The target is the flagellar protein FlbD from Bacillales.

Target sequence: MIQLTNFKGSTFTINAMYIEKIESLPDTTITLVNGRKYFVQESETDVIQLSTAFYQAIGFKSWHMQAGEEDGR

Starting nanobody, numbered sequentially along the chain: QVQLQESGGGLVQPGGSLRLSCSASGSIYPIRVMGWYRQALGKQRELVANIALSGKTYYIDSVKGRFTISRDNAKNMVYLQMNSLKPEDTAVYFCNARLNDESRGGEISSYWGQGTQVTVSS

In silico complex, binder last:
């Protein structure tokens, strides 16, 4: 889970695995795989860094890999 | 619930200029991003320009230096000044407004105008 901030200043959390797209247009917009979209105060770079940290925390050392990931390492 | 009303489209010669206007009414939440999209015949709708409440802008490459987006936050108006128009700019131009809808947990709600035709032809 990663923690993000809406434009009311309240925090909320999402599963970074469900992020389909991050865009700066020009406010940062997160699109989830279910089609829902949110504006967040964090920059696109910040969201990428938070998501990367999440993936590293649950990544290769801690999780079994799905068959479809075998070739990419 | 947000209603958008565009104006300013028309027919213009290559190299000419047009200014599009859009008013938004009925919003009970601040409109985070207002913008213009366009749809040419037989093509998908594409972003042209956006402007955030802060005044920060975004343009697609093909319009940079020719188009200028601006907004009046007090009036909920957005404008697109289109200069040096080319036949490739011919399309229906749609106003768009995006806001955090607090009744939906802060999810973005997106609203569209009916569109205004811009035709660039000699």

All structures and outcomes here are predictions from a structural model, and none has been verified by measurement.

Would N50W/E107S be predicted to mature affinity? No, it erodes predicted affinity severely. In the starting baseline, the binder's Asn50 in CDR2 hydrogen bonds to the backbone of target Leu25, while Glu107 in CDR3 lies against target Arg36 and Tyr38 and forms a salt bridge with the arginine. Tryptophan is much bulkier and serine has no charge, so either could be responsible. The model cannot place this design reliably.

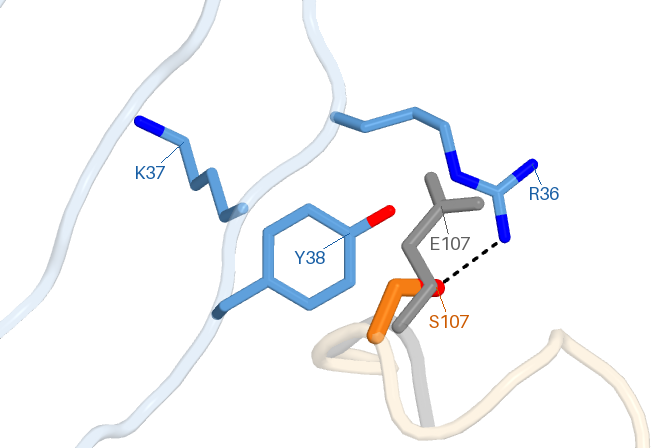
E107S beside target Arg36, Lys37 and Tyr38, with the old side chain in gray, the new one in orange and target residues in blue. Throughout, dashed lines are the polar contacts of just the one model drawn; the text goes by what most predictions agree on, which may be fewer bonds.

True or false: relative to the baseline, E107P is predicted to favor binding. False; it disfavors binding in the model. No dependable complex emerges. Proline cannot pair with target Arg36 as glutamate does, and it also constrains the CDR3 backbone, so the cost may lie in charge, loop shape or both.

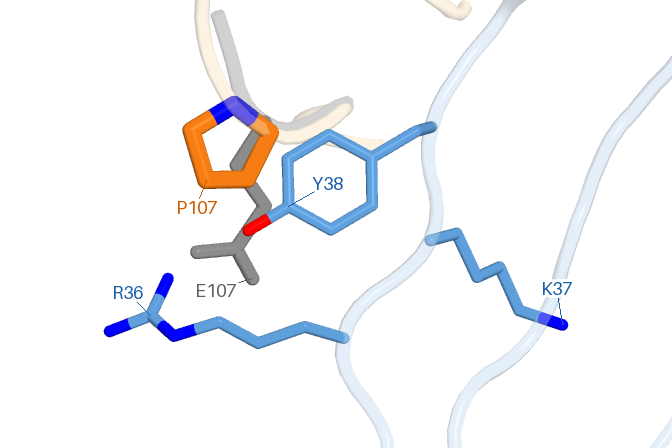
E107P with target Arg36, Lys37 and Tyr38.

Does N100L improve predicted binding, or is it a liability? It's a liability. The binder's Asn100, in CDR3, rests against target Phe39. Leucine might seem a natural partner for an aromatic ring, yet the binding pose becomes uncertain. Perhaps this spot cannot accommodate a branched, hydrophobic side chain.

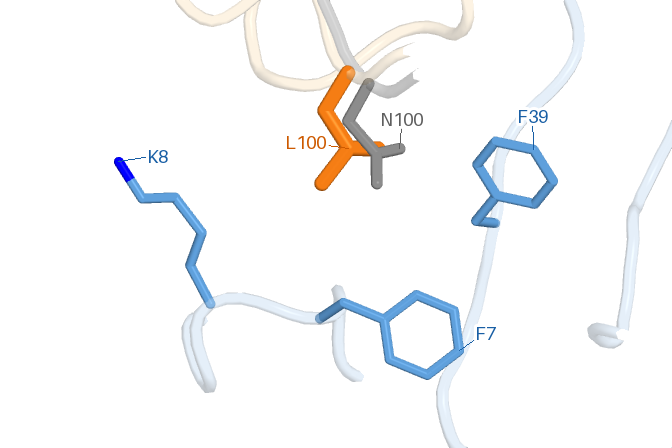
N100L with target Phe7, Lys8 and Phe39.

Is the G106N variant predicted to bind worse than the baseline? No, it's better. Gly106 in CDR3 only grazes target Tyr38, and asparagine adds a light touch on target Asn6. Such faint contacts hardly explain the gain, though replacing glycine may steady the loop. G106N joins the baseline.

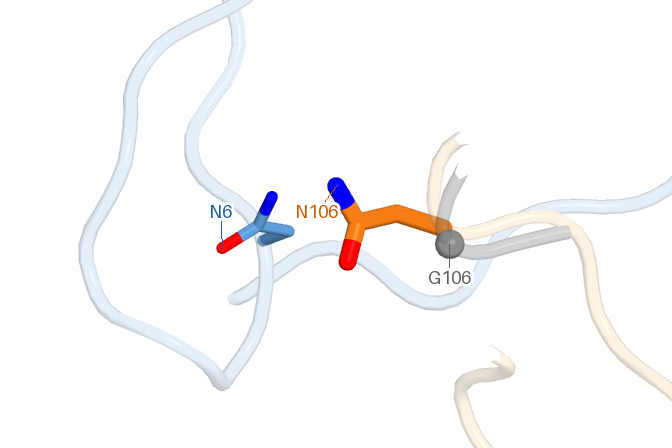
G106N with target Asn6.

Would N50L/R98Q count as affinity-maturing in the model? No, predicted affinity falls sharply. The binder's Leu50 still meets target Leu25 but cannot make asparagine's hydrogen bond to its backbone. In CDR3, Gln98 lies against target Phe39 as arginine did, and in CDR1, Val33 gains contact with target Pro26. The lost hydrogen bond is the likelier culprit, although the mutations are not tested apart.

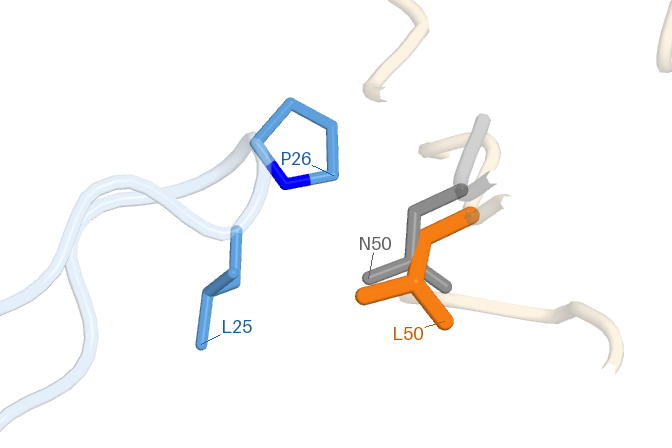
N50L with target Leu25 and Pro26.

True or false: A52S is expected to favor binding over the baseline. False; predicted binding is essentially unaffected. Serine sits against target Pro26 just as alanine does, and the binder's Arg32 settles against target Asp27. This CDR2 position seems to tolerate a small hydroxyl group, but the baseline stays unchanged.

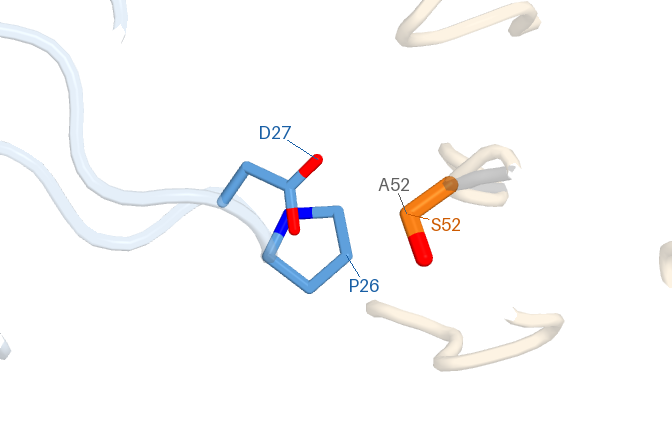
A52S with target Pro26 and Asp27.

Is T57N/E107M/I108E a predicted improvement or a liability? It's a liability. The binder's Ile108 normally nestles against target Lys37, Tyr38 and Phe39, with a backbone-to-backbone hydrogen bond to Lys37. Glu108 holds none of this, and Met107 lets go of target Arg36 and Tyr38. Position 57 still just brushes target Pro26.

The binder shifts, gaining contacts around target Pro26 and Asp27 but losing others, including Asn50's hydrogen bond to target Leu25. Putting a charge beside aromatic rings while removing a salt bridge plausibly unseats CDR3.

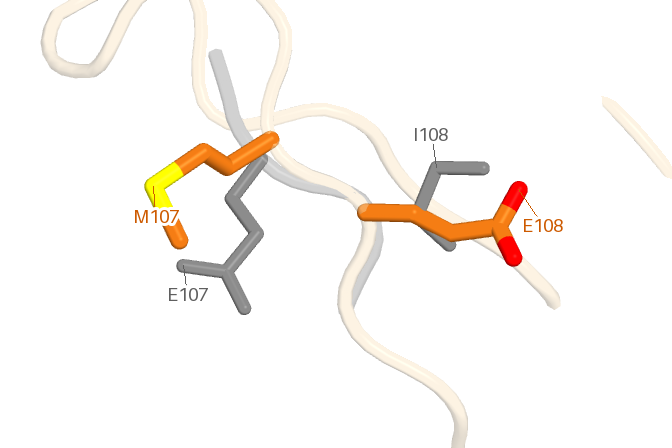
I108E and E107M, with the old binder laid onto the new pose and no target residue close enough to draw.

Does the model rate A52S/R98Q/S110D worse at binding than the baseline? Yes, worse. The binder's Ser52 and Gln98 keep their respective contacts with target Pro26 and Phe39, and Asp110 in CDR3 now skims target Lys37. The binder's Asn106 even gains a hydrogen bond to target Asn6 and contact with Phe12 and Tyr38. The contacts leave the decline unexplained, though A52S was harmless alone.

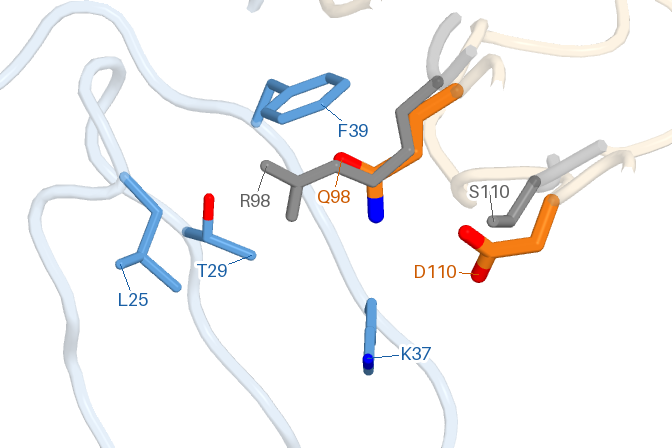
R98Q and S110D with target Leu25, Thr29, Lys37 and Phe39.

Would A52S/N100S be expected to mature affinity? Yes, predicted affinity rises. The binder's Ser52 stays against target Pro26, and Arg32 again draws close to target Asp27. Asn100 lightly touches target Asn6 and Phe39 in the baseline, whereas serine grazes only Phe39. Since A52S alone was neutral, N100S seems to make the difference, at least alongside Ser52, perhaps because a smaller polar residue fits more easily. Both mutations enter the baseline.

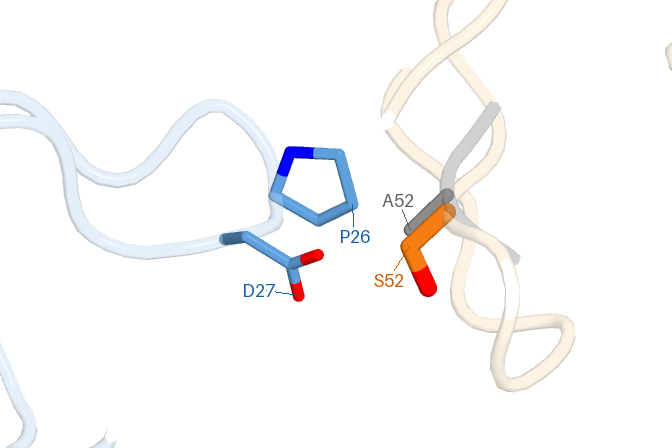
A52S with target Pro26 and Asp27.

True or false: R32I/S100L would favor binding in the model. False; it strongly disfavors predicted binding, and no trustworthy pose is found. The binder's Arg32, in CDR1, lies along target Phe7, Asp27 and Phe39 and forms a salt bridge with the aspartate. Isoleucine offers neither that reach nor that charge. Leucine at position 100 was already unfavorable alone, so the blame may be shared.

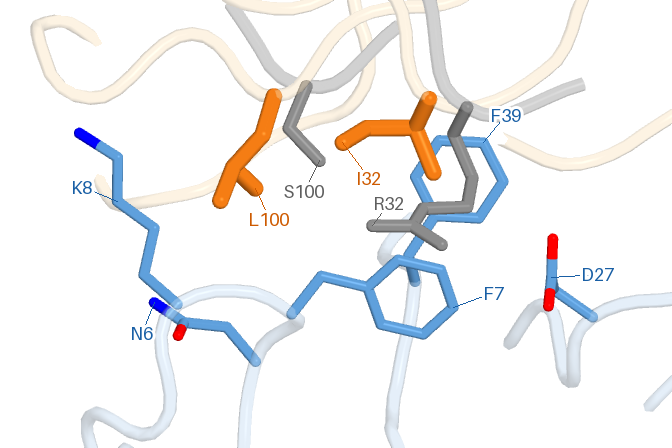
R32I and S100L with target Asn6, Phe7, Lys8, Asp27 and Phe39.

Does V33T/K56R/N106G help predicted binding, or hurt it? Neither; it's neutral. In CDR2, Arg56 keeps lysine's contact with target Pro26 and salt bridge to Asp27, and adds a hydrogen bond to the Pro26 backbone. However, the binder's Thr33 only brushes target Asp27 and Phe39, where valine sat snugly, and Gly106 gives up the light touch on target Asn6. Gains and losses may cancel, and the baseline stands.

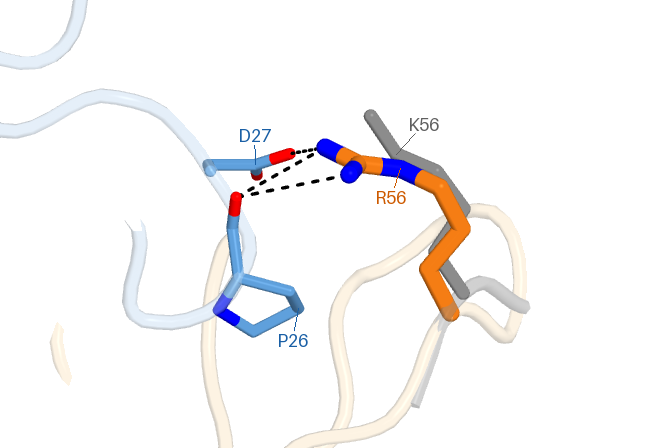
K56R with target Pro26 and Asp27.

Is the S110D variant a weaker predicted binder than the baseline? Yes, it's weaker. Neither serine nor aspartate at this CDR3 position keeps a lasting contact with the target, so the cause is not visible at the interface. The result does suggest that S110D contributed to the decline of A52S/R98Q/S110D.

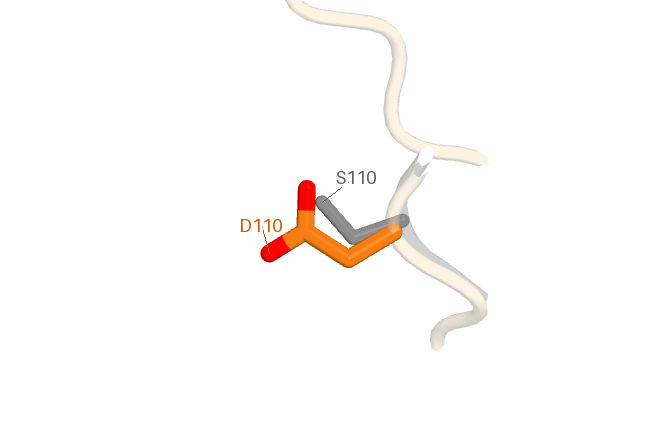
S110D, with no target residue close enough to draw.

Would N50Y/L99V/S100Y be an affinity-maturing change in the model? No, it erodes predicted affinity heavily. The binder's Asn50 hydrogen bonds to the backbone of target Leu25, while Leu99 and Ser100 just graze target Phe39. The mutant has no reliable placement. Tyrosines at positions 50 and 100 may crowd sites suited to small polar residues, though no single mutation can be blamed.

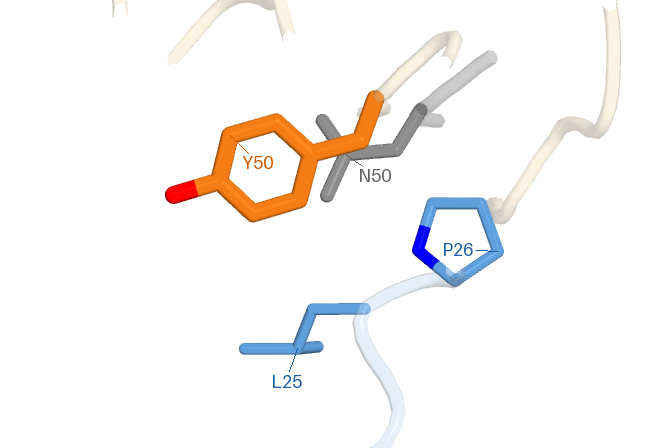
N50Y with target Leu25 and Pro26.

True or false: T57I is predicted to favor binding relative to the baseline. False; computed binding stays about the same. Threonine and isoleucine both make only glancing contact with target Pro26, while the binder's Ser52 eases away from that proline. This CDR2 position appears peripheral, and the baseline keeps threonine.

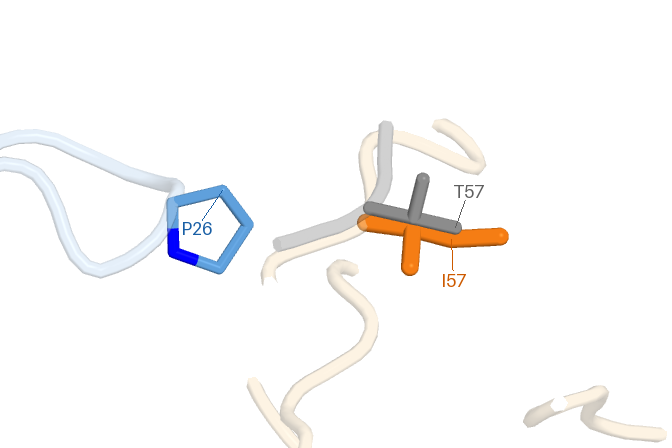
T57I with target Pro26.

Is S52T/L99S/S100M predicted to improve binding, or is it a liability? It's a serious liability, leaving the model unsure where the binder sits. Thr52 adds a methyl group where serine meets target Pro26. Near target Phe39, the binder trades hydrophobic Leu99 for serine and small Ser100 for methionine. The causes are entangled, but the result fits the pattern of larger hydrophobic residues faring poorly at position 100.

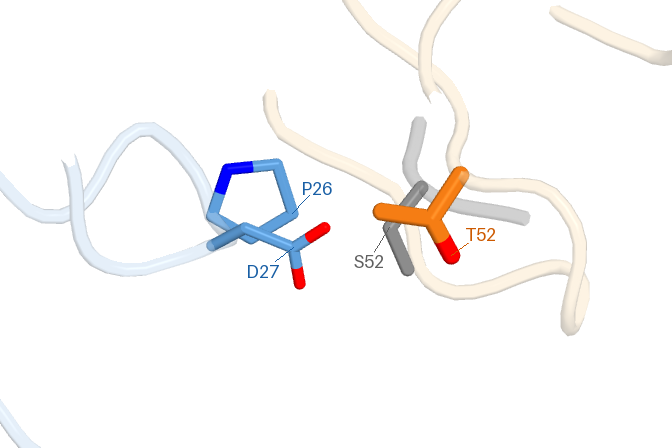
S52T with target Pro26 and Asp27.

Is I51W/T57I/R98Q expected to bind worse than the baseline? No, it's better. The mutated positions change little in their contacts: the binder's residue 51 stays clear of the target, Ile57 skims target Pro26, and Gln98 rests on target Phe39.

The differences lie nearby. The binder's Ser52 and Ser54 gain hydrogen bonds to target Asp27, and its Asp101 forms a salt bridge with target Lys8. Meanwhile, its Arg32 and Val33 loosen against Asp27, and its Glu102 stops leaning on Lys8. The loops may have resettled into a better polar fit. T57I was neutral alone, but I51W and R98Q cannot be credited separately. All three join the baseline.

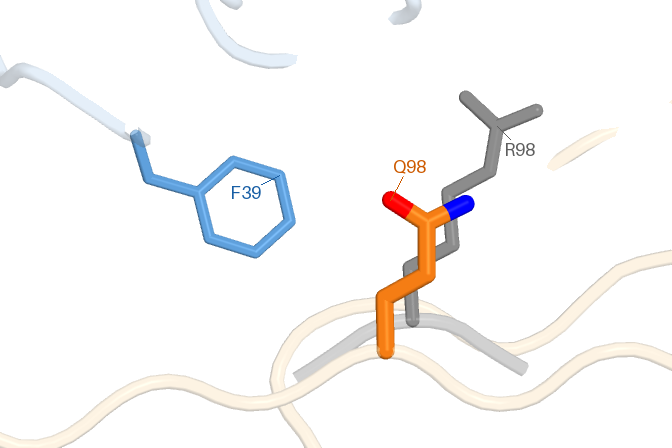
R98Q with target Phe39.

Would L99K mature affinity, according to the model? No, it erodes predicted affinity. Lysine loses the binder's slight contact between Leu99 and target Phe39. The binder's Glu102 also abandons its hydrogen bonds to target Asn6 and Ser10 and takes over the Lys8 salt bridge from Asp101. Leu99 may matter mainly by keeping these CDR3 acids in position.

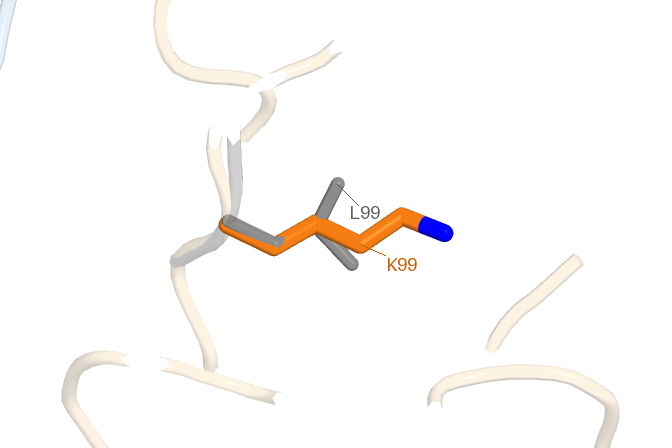
L99K, with no target residue close enough to draw.

True or false: S100G/D101A would be predicted to favor binding. False; it disfavors binding in the model. The binder's Ala101 touches target Asn6 and Lys8 but cannot replace aspartate's salt bridge, and Glu102 again loses its hydrogen bonds to target Asn6 and Ser10. Gly100 grazes target Phe39 as serine did. Lost charge, added flexibility or both could explain the drop.

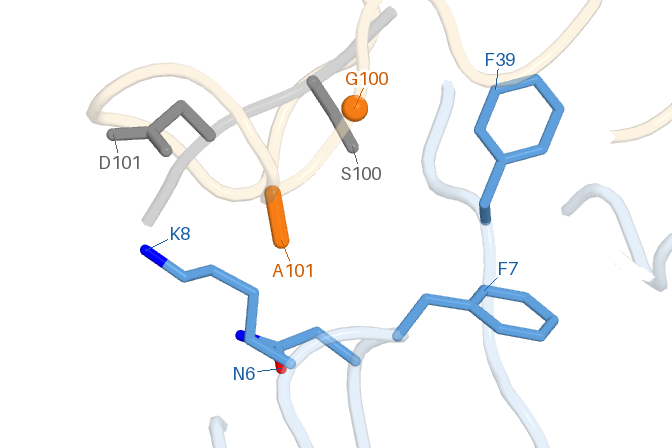
D101A and S100G with target Asn6, Phe7, Lys8 and Phe39.

Does N50F/K56Y/N106Y improve predicted binding, or is it a liability? It's a major liability, with no credible complex. In the baseline, the binder's Asn50 bonds to the target Leu25 backbone, Lys56 lies against target Pro26, and Asn106 hydrogen bonds to target Asn6 while resting on Phe12 and Tyr38. Aromatic rings in their place probably add too much bulk and disrupt the hydrogen bonds, though their individual effects are unknown.

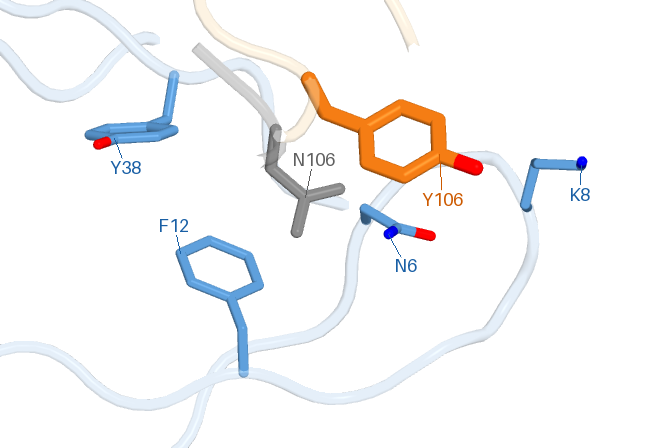
N106Y with target Asn6, Lys8, Phe12 and Tyr38.

The best design overall carries I51W/A52S/T57I/R98Q/N100S/G106N. It is predicted to bind far better than the starting nanobody, and its interface is modelled with confidence.

Final sequence: QVQLQESGGGLVQPGGSLRLSCSASGSIYPIRVMGWYRQALGKQRELVANWSLSGKIYYIDSVKGRFTISRDNAKNMVYLQMNSLKPEDTAVYFCNAQLSDESRGNEISSYWGQGTQVTVSS

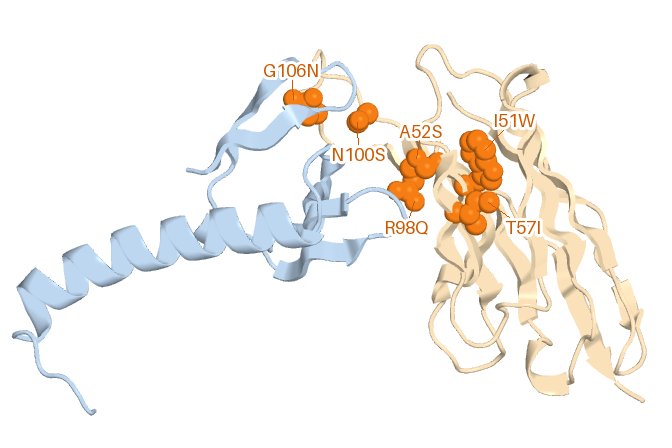
The final complex, with the target in pale blue, the binder in pale orange and side chains that differ from the start as orange spheres.

So what does FlbD want from a binder? The predictions favor covering its strand from Arg36 to Phe39. The binder's hydrophobic Ile108 lies along it with a backbone hydrogen bond to Lys37, acidic Glu107 pairs with Arg36, and Arg32, Val33 and Gln98 gather around Phe39.

At the target's Leu25–Asp27 loop, the predictions favor Asn50 for the backbone hydrogen bond, with the binder's Leu47, Lys56 and Tyr58 supplying nonpolar contact. Target Asp27 is met by positively charged Arg32 and the small hydroxyl side chains of Ser52 and Ser54. Around target Asn6, Lys8 and Ser10, the favored partners are polar: Asp101 for the salt bridge, and Glu102 and Asn106 for hydrogen bonds. Binder position 100 does best with serine, while position 57 accepts threonine or isoleucine.

The predictions argue against proline at binder position 107, lysine at 99, aspartate at 110 and larger hydrophobic residues at 100. Every design that replaces Asn50 fares far worse, and those that remove Arg32, Asp101 or Ile108 also lose ground, although these changes were only tested alongside other mutations.